Substitutions in a minibinder for Thermodesulfobium ribonuclease P protein

The target, the ribonuclease P protein component from Thermodesulfobium: MIHKSALISNSKEILRVFNSKKREGHYVNIFYRPSLYSRVCVIVSKKVSKSSVKRNYMKRFIKSFFIMDFLYNTDRRNFFDIIILVKKPFCKTNKGEVYQELKRLCKDL

The starting design, an 85-residue minibinder: LDELERLLRRTQRAERAGDRRRARRLLRRLRRRAARTFERMARGDPAEEAEAATEEGDRRRMRRMQRVLEQILELQFELYPELHQ

Folding the sequences together gives this model.
């Protein structure tokens, strides 16, 4: 069976992940739950930024991180449904800090 | 980013030609190149800043990068279907 998407699309599954394990950072929180293969939901509320252009930018950056860190690694033995919730806005000038935070929060997963 | 996209097209051609061994080899290079490129973009490498100095330029570059990463993932699904069971 070919999986066409690595995105969590079902609201019941999303809620289940929210009620599972949590790691907190300055810019993001990560919620995660063991799964058969890794999927992601990236959430950026209008409360963080009213600009859809800025929200989409943040979603792209985080989704790109997820693809590389969880989906490209063919040696990975543990898989998760993951929600990455953005709490503080970021842009070109500080996305490097967000990258390092994501690496730290996902360490050992 | 231009070099990464050229490597992507080369890998896609190998996959379409049925040369799975070459395509898998190129895919490993492609993933490594993509990781380095994304890391430089995330850090805001000074050499990169000249070409993406504006917010709009940076957005376009990130959008191109995301498209490449998704196409690399599609190649991985084709070449390693067992990883997605």
């Amino acid at each position: 069976m070919i999986h066409k998407s690595a995105l969590i699309s079902n609201s019941k599954e999303i809620l289940r992940v929210f009620n599972s394990k949590k790691r907190e950072g300055h810019y993001v929180n990560i919620f995660y739950r063991p799964s058969l293969y890794s999927r992601v939901c990236v959430i950026v509320s209008k409360k963080v930024s009213k600009s859809s252009v800025k929200r989409n930018y943040m979603k792209r950056f985080i989704k790109s991180f997820f693809i590389m860190d969880f989906l490209y690694n063919t040696d990975r033995r543990n898989f998760f449904d993951i929600i990455i919730l953005v709490k503080k806005p970021f842009c070109k000038t500080n996305k490097g800090e967000v990258y390092q935070e994501l690496k730290r929060l996902c360490k050992d997963l | 980013l231009d070099e990464l996209e050229r490597l992507l097209r080369r890998t896609q051609r190998a996959e379409r030609a049925g040369d799975r061994r070459r395509a898998r080899r190129l895919l490993r290079r492609l993933r490594r190149r993509a990781a380095r490129t994304f890391e430089r973009m995330a850090r805001g490498d000074p050499a990169e800043e000249a070409e993406a100095a504006t917010e709009e330029g940076d957005r376009r570059r990130m959008r191109r990068m995301q498209r490449v990463l998704e196409q690399i993932l599609e190649l991985q699904f084709e070449l390693y279907p067992e990883l997605h069971q």

The site is mostly helical. It includes the target's nonpolar Phe61, Phe65, Ile67, Met68 and Leu71, its Tyr57, Tyr72 and Tyr99, and its basic Arg60, Lys92 and Lys95. The binder meets it with helices 2 and 3, and every substitution is made in the binder. All structures and binding outcomes here are computed, not measured.

1. What consequence does R63E have for predicted binding? Essentially none. The binder's Arg63, in helix 3, rests against the target's Arg60, positive beside positive. Glutamate keeps the packing and forms a salt bridge, yet brings no clear gain, so the starting design remains the running best.

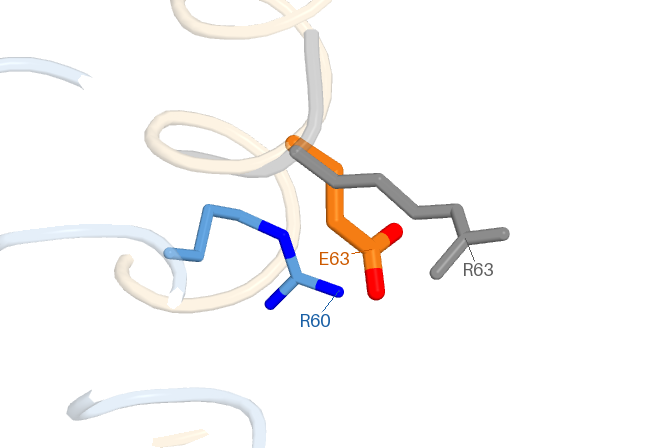
R63E beside target Arg60, with the old side chain gray, the new one orange and target residues blue. In every panel, a dashed line is a polar contact in that particular model; the text follows the consensus of the predictions, so the two can differ.

2. Suppose A34E+R63Q is introduced: what happens to predicted binding? It drops sharply. The mutant cannot be placed reliably on the target, so its contacts are unknown. The binder's Ala34, in helix 2, had grazed target Met68. Since position 63 tolerates glutamate, the likelier culprit is a larger, charged residue at 34, though neither substitution is isolated.

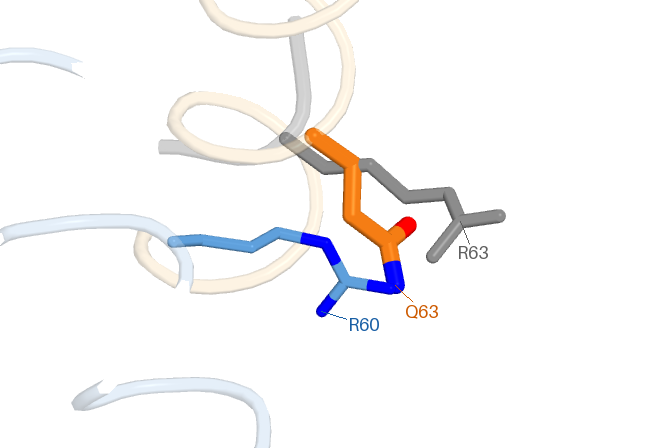
R63Q near target Arg60.

3. Is the R31Q+E39R mutant predicted to bind more tightly than the running best? No, about as tightly. In binder helix 2, position 31 still lies against target Tyr72 and position 39 against target Tyr99. Long polar side chains seem able to cover these rings despite changes in charge.

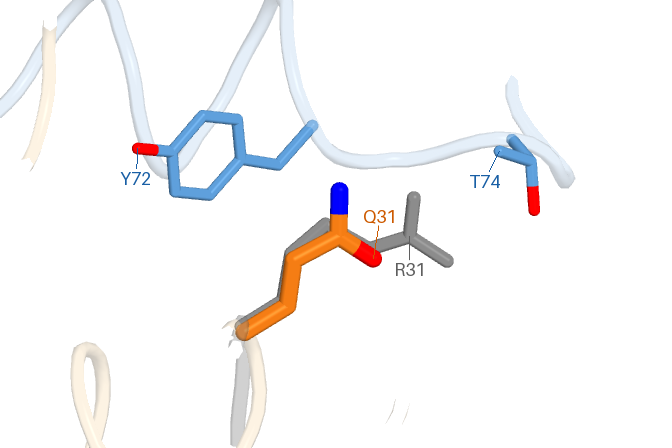
R31Q with target Tyr72 and Thr74.

4. Does A35N+F38L outperform the running best in predicted binding? No, it falls far short, and no dependable bound structure emerges. In binder helix 2, Phe38 had nestled among the target's Phe61, Ser64, Phe65, Met68 and Tyr99, while Ala35 had brushed Met68. Leucine may underfill that hollow, or asparagine may intrude beside it.

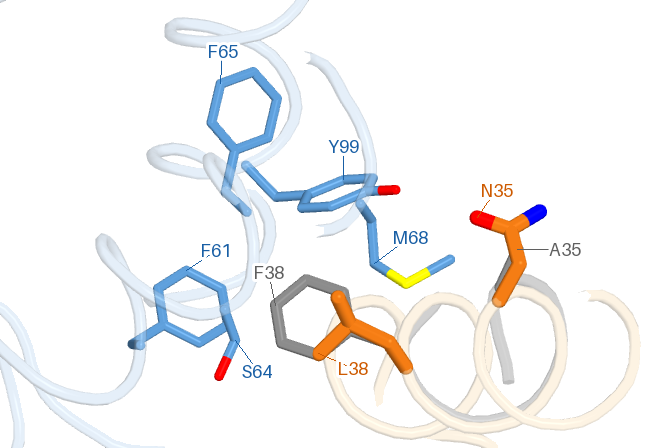
A35N+F38L with target Phe61, Ser64, Phe65, Met68 and Tyr99.

5. What does E55R+Q66N do to predicted binding? It leaves it about the same. In binder helix 3, Glu55 had leaned on target Lys92, whereas arginine only skims Cys91 and Lys92. The shorter Asn66 stays against target Arg60 but hydrogen-bonds to Ser64 instead, so one polar link may compensate for another.

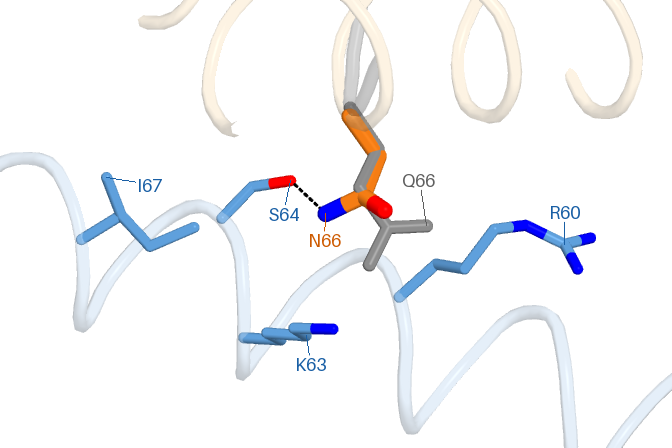
Q66N with target Arg60, Lys63, Ser64 and Ile67.

6. With R63Y+L83S in place, what happens to predicted binding? It decreases. The binder's Tyr63 packs against target Arg60 without the old repulsion, while Ser83, in the binder's tail, loses leucine's faint touch on target Thr74. These small contact changes do not explain the decline.

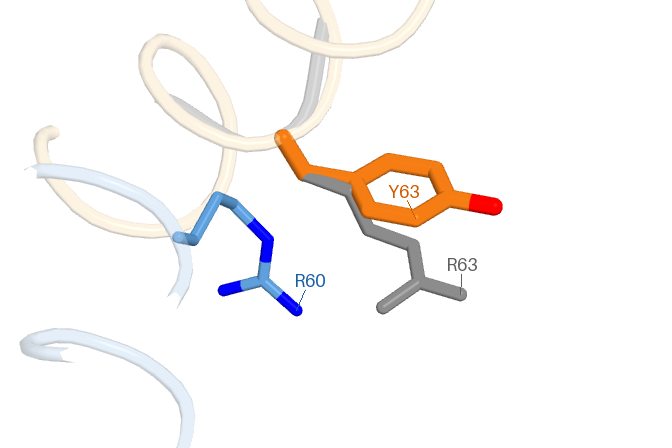
R63Y against target Arg60.

7. Is the A53D mutant expected to bind more tightly than the running best? No, about equally. This binder loop position only grazes target Lys92, before and after. Aspartate offers a complementary charge, but no salt bridge forms.

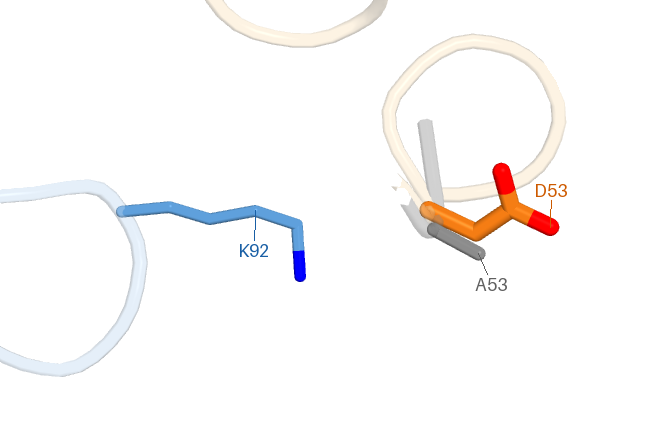
A53D near target Lys92.

8. Does F77Y outperform the running best in predicted binding? Yes, and it becomes the running best. Both rings, in binder helix 3, pack against target His3. The added hydroxyl may suit this polar edge of the site, but no new contact accounts for the gain.

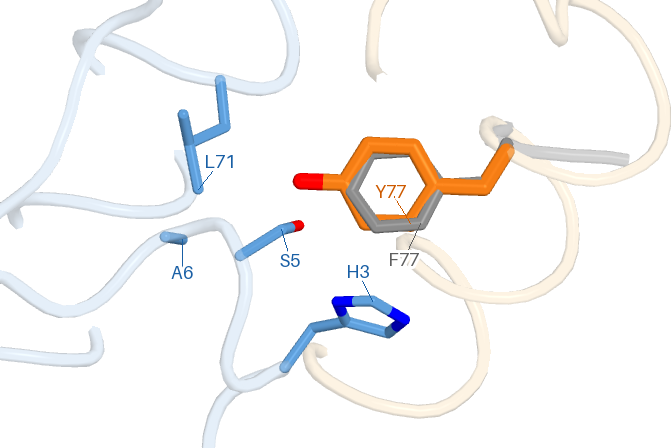
F77Y with target His3, Ser5, Ala6 and Leu71.

9. What consequence does L73E+Q85N have for predicted binding? It weakens. The binder's Leu73, in helix 3, had covered target Leu71; glutamate lies against His3 instead. At the binder's tip, Asn85 loses glutamine's contact with target Tyr37. Binder Met62 also leaves target Tyr57, and backbone hydrogen bonds to target Tyr72 and Ile2 disappear. Putting a charge in a nonpolar contact plausibly unsettles the helix.

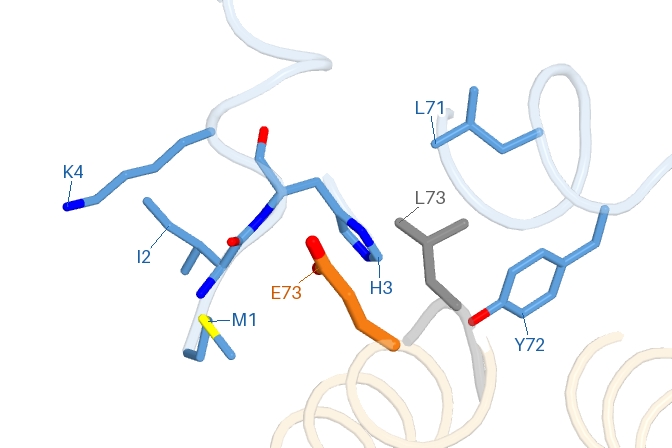
L73E with target His3, Leu71 and Tyr72.

10. Suppose R43L+A53E is introduced: what happens to predicted binding? It increases, and both substitutions join the running best. The binder's Arg43, in helix 2, had no lasting partner, but leucine settles against the target's Gly96, Tyr99 and Gln100. Binder Glu39 also gains a hydrogen bond to Tyr99. Position 53 makes the same backbone hydrogen bond to target Lys92 either way, so the new nonpolar packing is the likelier cause, though it is not tested alone.

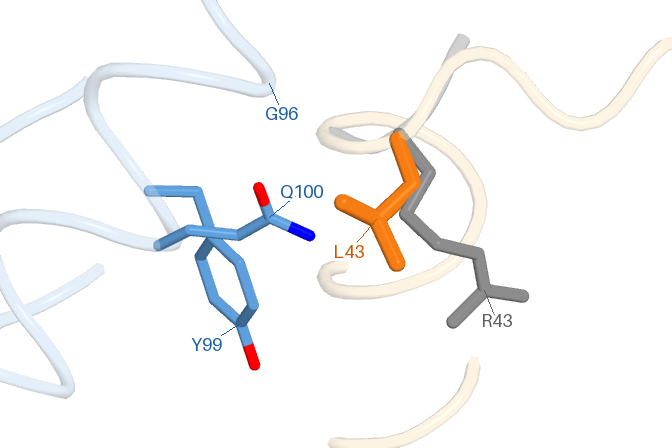
R43L with target Gly96, Tyr99 and Gln100.

11. Is the L69A+L73E mutant predicted to bind more tightly than the running best? No, less tightly. In binder helix 3, Ala69 still touches the target's Ile67 and Met68 but loses Ser64 and Tyr72. Glu73 exchanges the target's Ile2, Leu71 and Tyr72 for Ile67. Hydrogen bonds to target Tyr99 and the Leu71 backbone also go. New packing elsewhere, including on Met68, apparently cannot make up for losing both leucines.

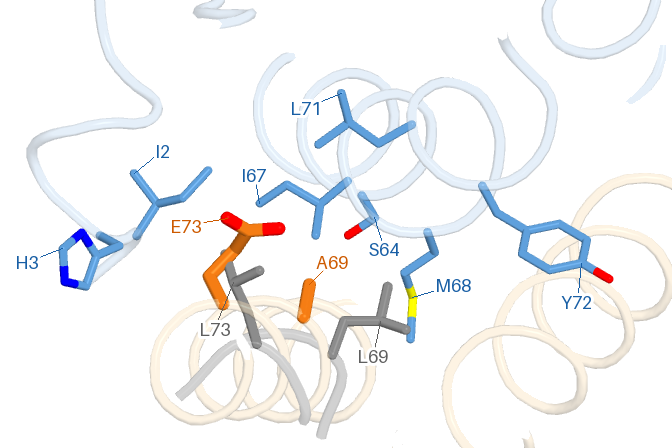
L69A+L73E with target Ile67, Met68, Leu71 and Tyr72.

12. Does Q85M outperform the running best in predicted binding? No, they perform alike. The binder's last residue keeps its backbone hydrogen bond to target Tyr37, and methionine adds packing on it. A contact from a probably mobile chain end may be worth little.

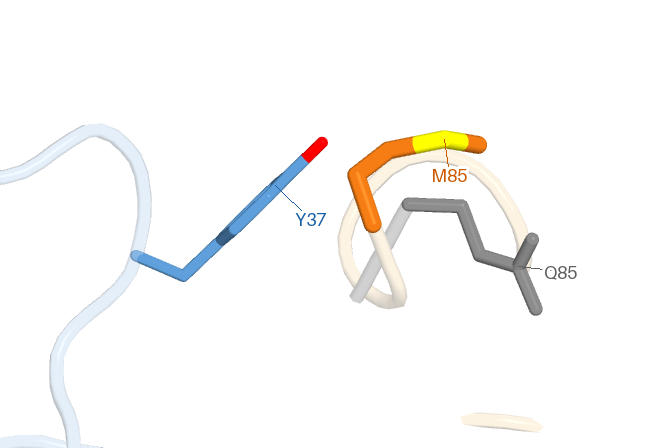
Q85M beside target Tyr37.

13. What does A34Y+E55D do to predicted binding? It weakens it greatly. The binder's Tyr34 presses on target Met68, which alanine only brushed, and binder Phe38 loses that contact. Packing between binder Arg59 and target Tyr57 goes too, as does binder Leu69's backbone hydrogen bond to target Tyr72. A new salt bridge from binder Glu39 to target Lys103 does not rescue the mutant. Binder Asp55 stays marginal near target Lys92, so crowding at 34 is the likelier cause, consistent with mutant 2.

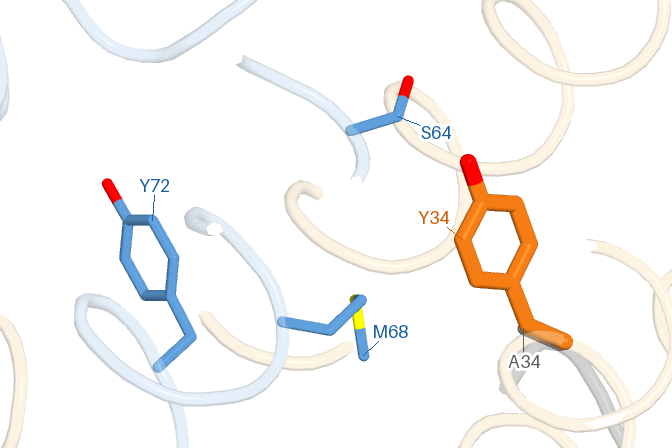
A34Y with target Ser64, Met68 and Tyr72.

14. With M62I+L69V in place, what happens to predicted binding? It increases, and the pair is carried forward. In binder helix 3, Ile62 keeps the target's Tyr57 and Phe61 and adds Arg60. Val69 stops packing on target Tyr72 but retains the backbone hydrogen bond to it, along with Ser64, Ile67 and Met68. Binder Leu73 now reaches target Ile67, and binder His84 reaches target Ile2. Compact branched side chains may seat the helix better, even though binder Arg61 approaches the like-charged target Lys95. Neither substitution can be credited alone.

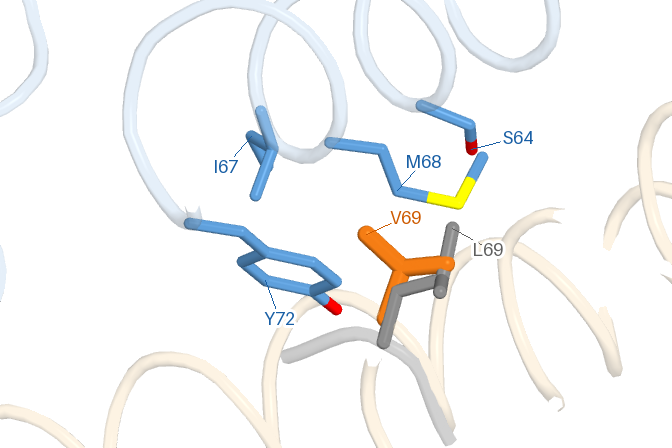
L69V with target Ser64, Ile67, Met68 and Tyr72.

15. Is the E55M+L73K mutant expected to bind more tightly than the running best? No, far less tightly. The binder's Met55 packs on target Lys92, but its Lys73 gives up leucine's hold on the target's Ile67 and Leu71, making only a backbone hydrogen bond to Tyr72. Together with mutants 9 and 11, this suggests that position 73 accommodates neither charge well, though it never changes alone.

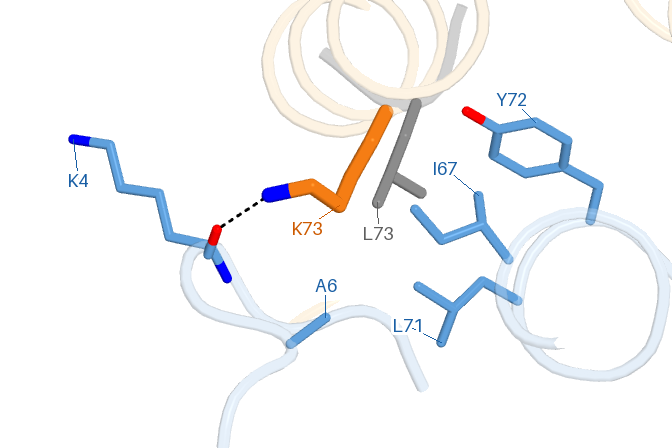
L73K with target Ile67, Leu71 and Tyr72.

16. Does F38S outperform the running best in predicted binding? No, it does far worse, and the binder finds no convincing position on the target. This single substitution isolates the binder's Phe38. Serine is presumably too small and polar to replace a ring seated among the target's Phe61, Phe65, Met68 and Tyr99.

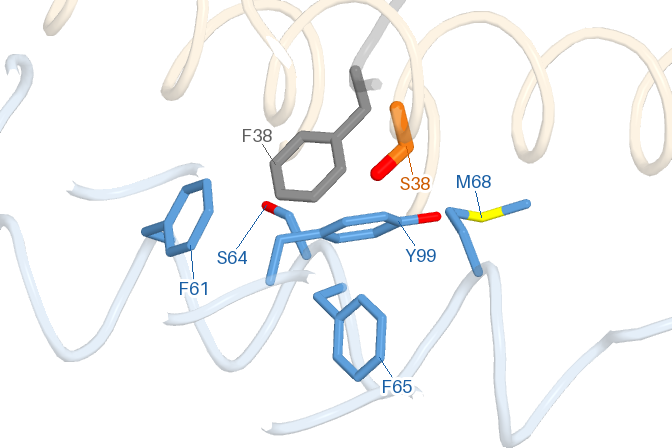
F38S with target Phe61, Ser64, Phe65, Met68 and Tyr99.

17. What consequence does L43F+L83F have for predicted binding? Little or none. The binder's Phe43 covers the target's Tyr99 and Gln100, as leucine does, and also touches Gly96. Its Phe83 stays on target Thr74, while small gains and losses occur elsewhere. Both positions seem to accept a ring without profiting from it, so the leucines stay.

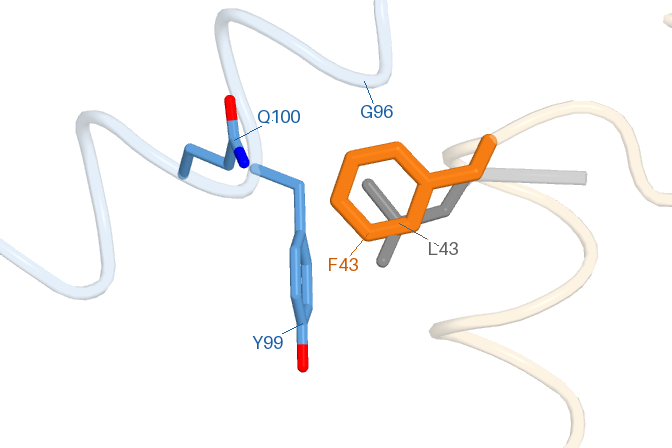
L43F with target Gly96, Tyr99 and Gln100.

18. Suppose I72G+Q76K is introduced: what happens to predicted binding? It decreases. In binder helix 3, Lys76 preserves glutamine's hydrogen bond to the backbone of target Leu71, but Gly72 hardly reaches the target's Tyr72, which isoleucine had covered. Binder Val69 now packs on that ring, apparently without compensating. Glycine may also loosen the helix, making it the likelier cause.

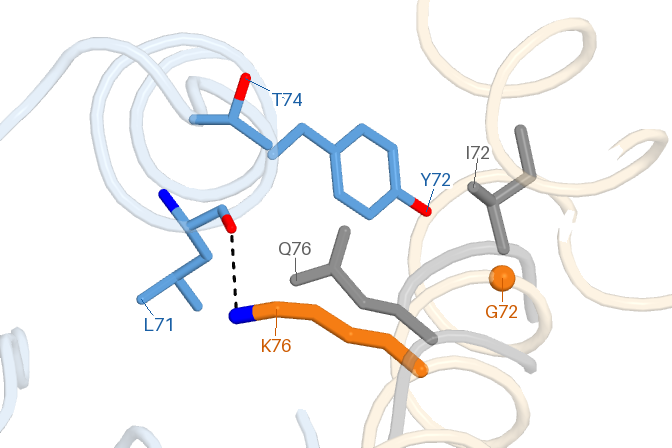
I72G+Q76K with target Leu71, Tyr72 and Thr74.

The best design overall is mutant 14, which carries R43L+A53E+M62I+L69V+F77Y. It is predicted to bind far better than the starting design, with a confidently modelled interface.

Its sequence: LDELERLLRRTQRAERAGDRRRARRLLRRLRRRAARTFERMALGDPAEEAEAETEEGDRRRIRRMQRVVEQILELQYELYPELHQ

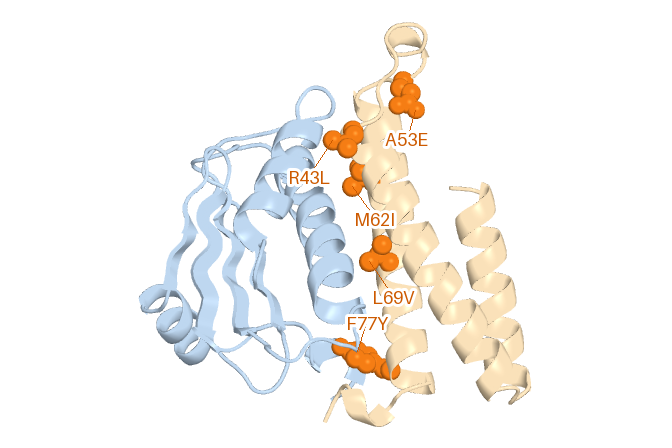
The final complex, with the target pale blue, the binder pale orange and side chains that differ from the start as orange spheres.

The predictions favor a nonpolar core built around the binder's Phe38, which fills the hollow formed by the target's Phe61, Phe65, Met68 and Tyr99. Beside it, they favor a small residue at binder position 34 and leucine or phenylalanine at 43, against target Tyr99 and Gln100. Along binder helix 3, they favor Ile62 on the target's Tyr57 and Phe61, Val69 on Ile67 and Met68, Ile72 on Tyr72, and Leu73 on Ile67 and Leu71. Tyrosine is preferred to phenylalanine at binder position 77, although it makes no steady contact in the final model.

Polar links complete the modelled interface, including binder Asp58 to target Tyr57 and Lys95, and the backbone of binder Ala42 to that of target Gly96, though neither position is varied. Swapping charges at binder positions 31, 39, 55 and 63 brings no predicted gain. The changes to avoid, mostly inferred from paired substitutions, are shrinking Phe38, enlarging Ala34, placing a charge at 73, and cutting 69 or 72 back to a minimal side chain.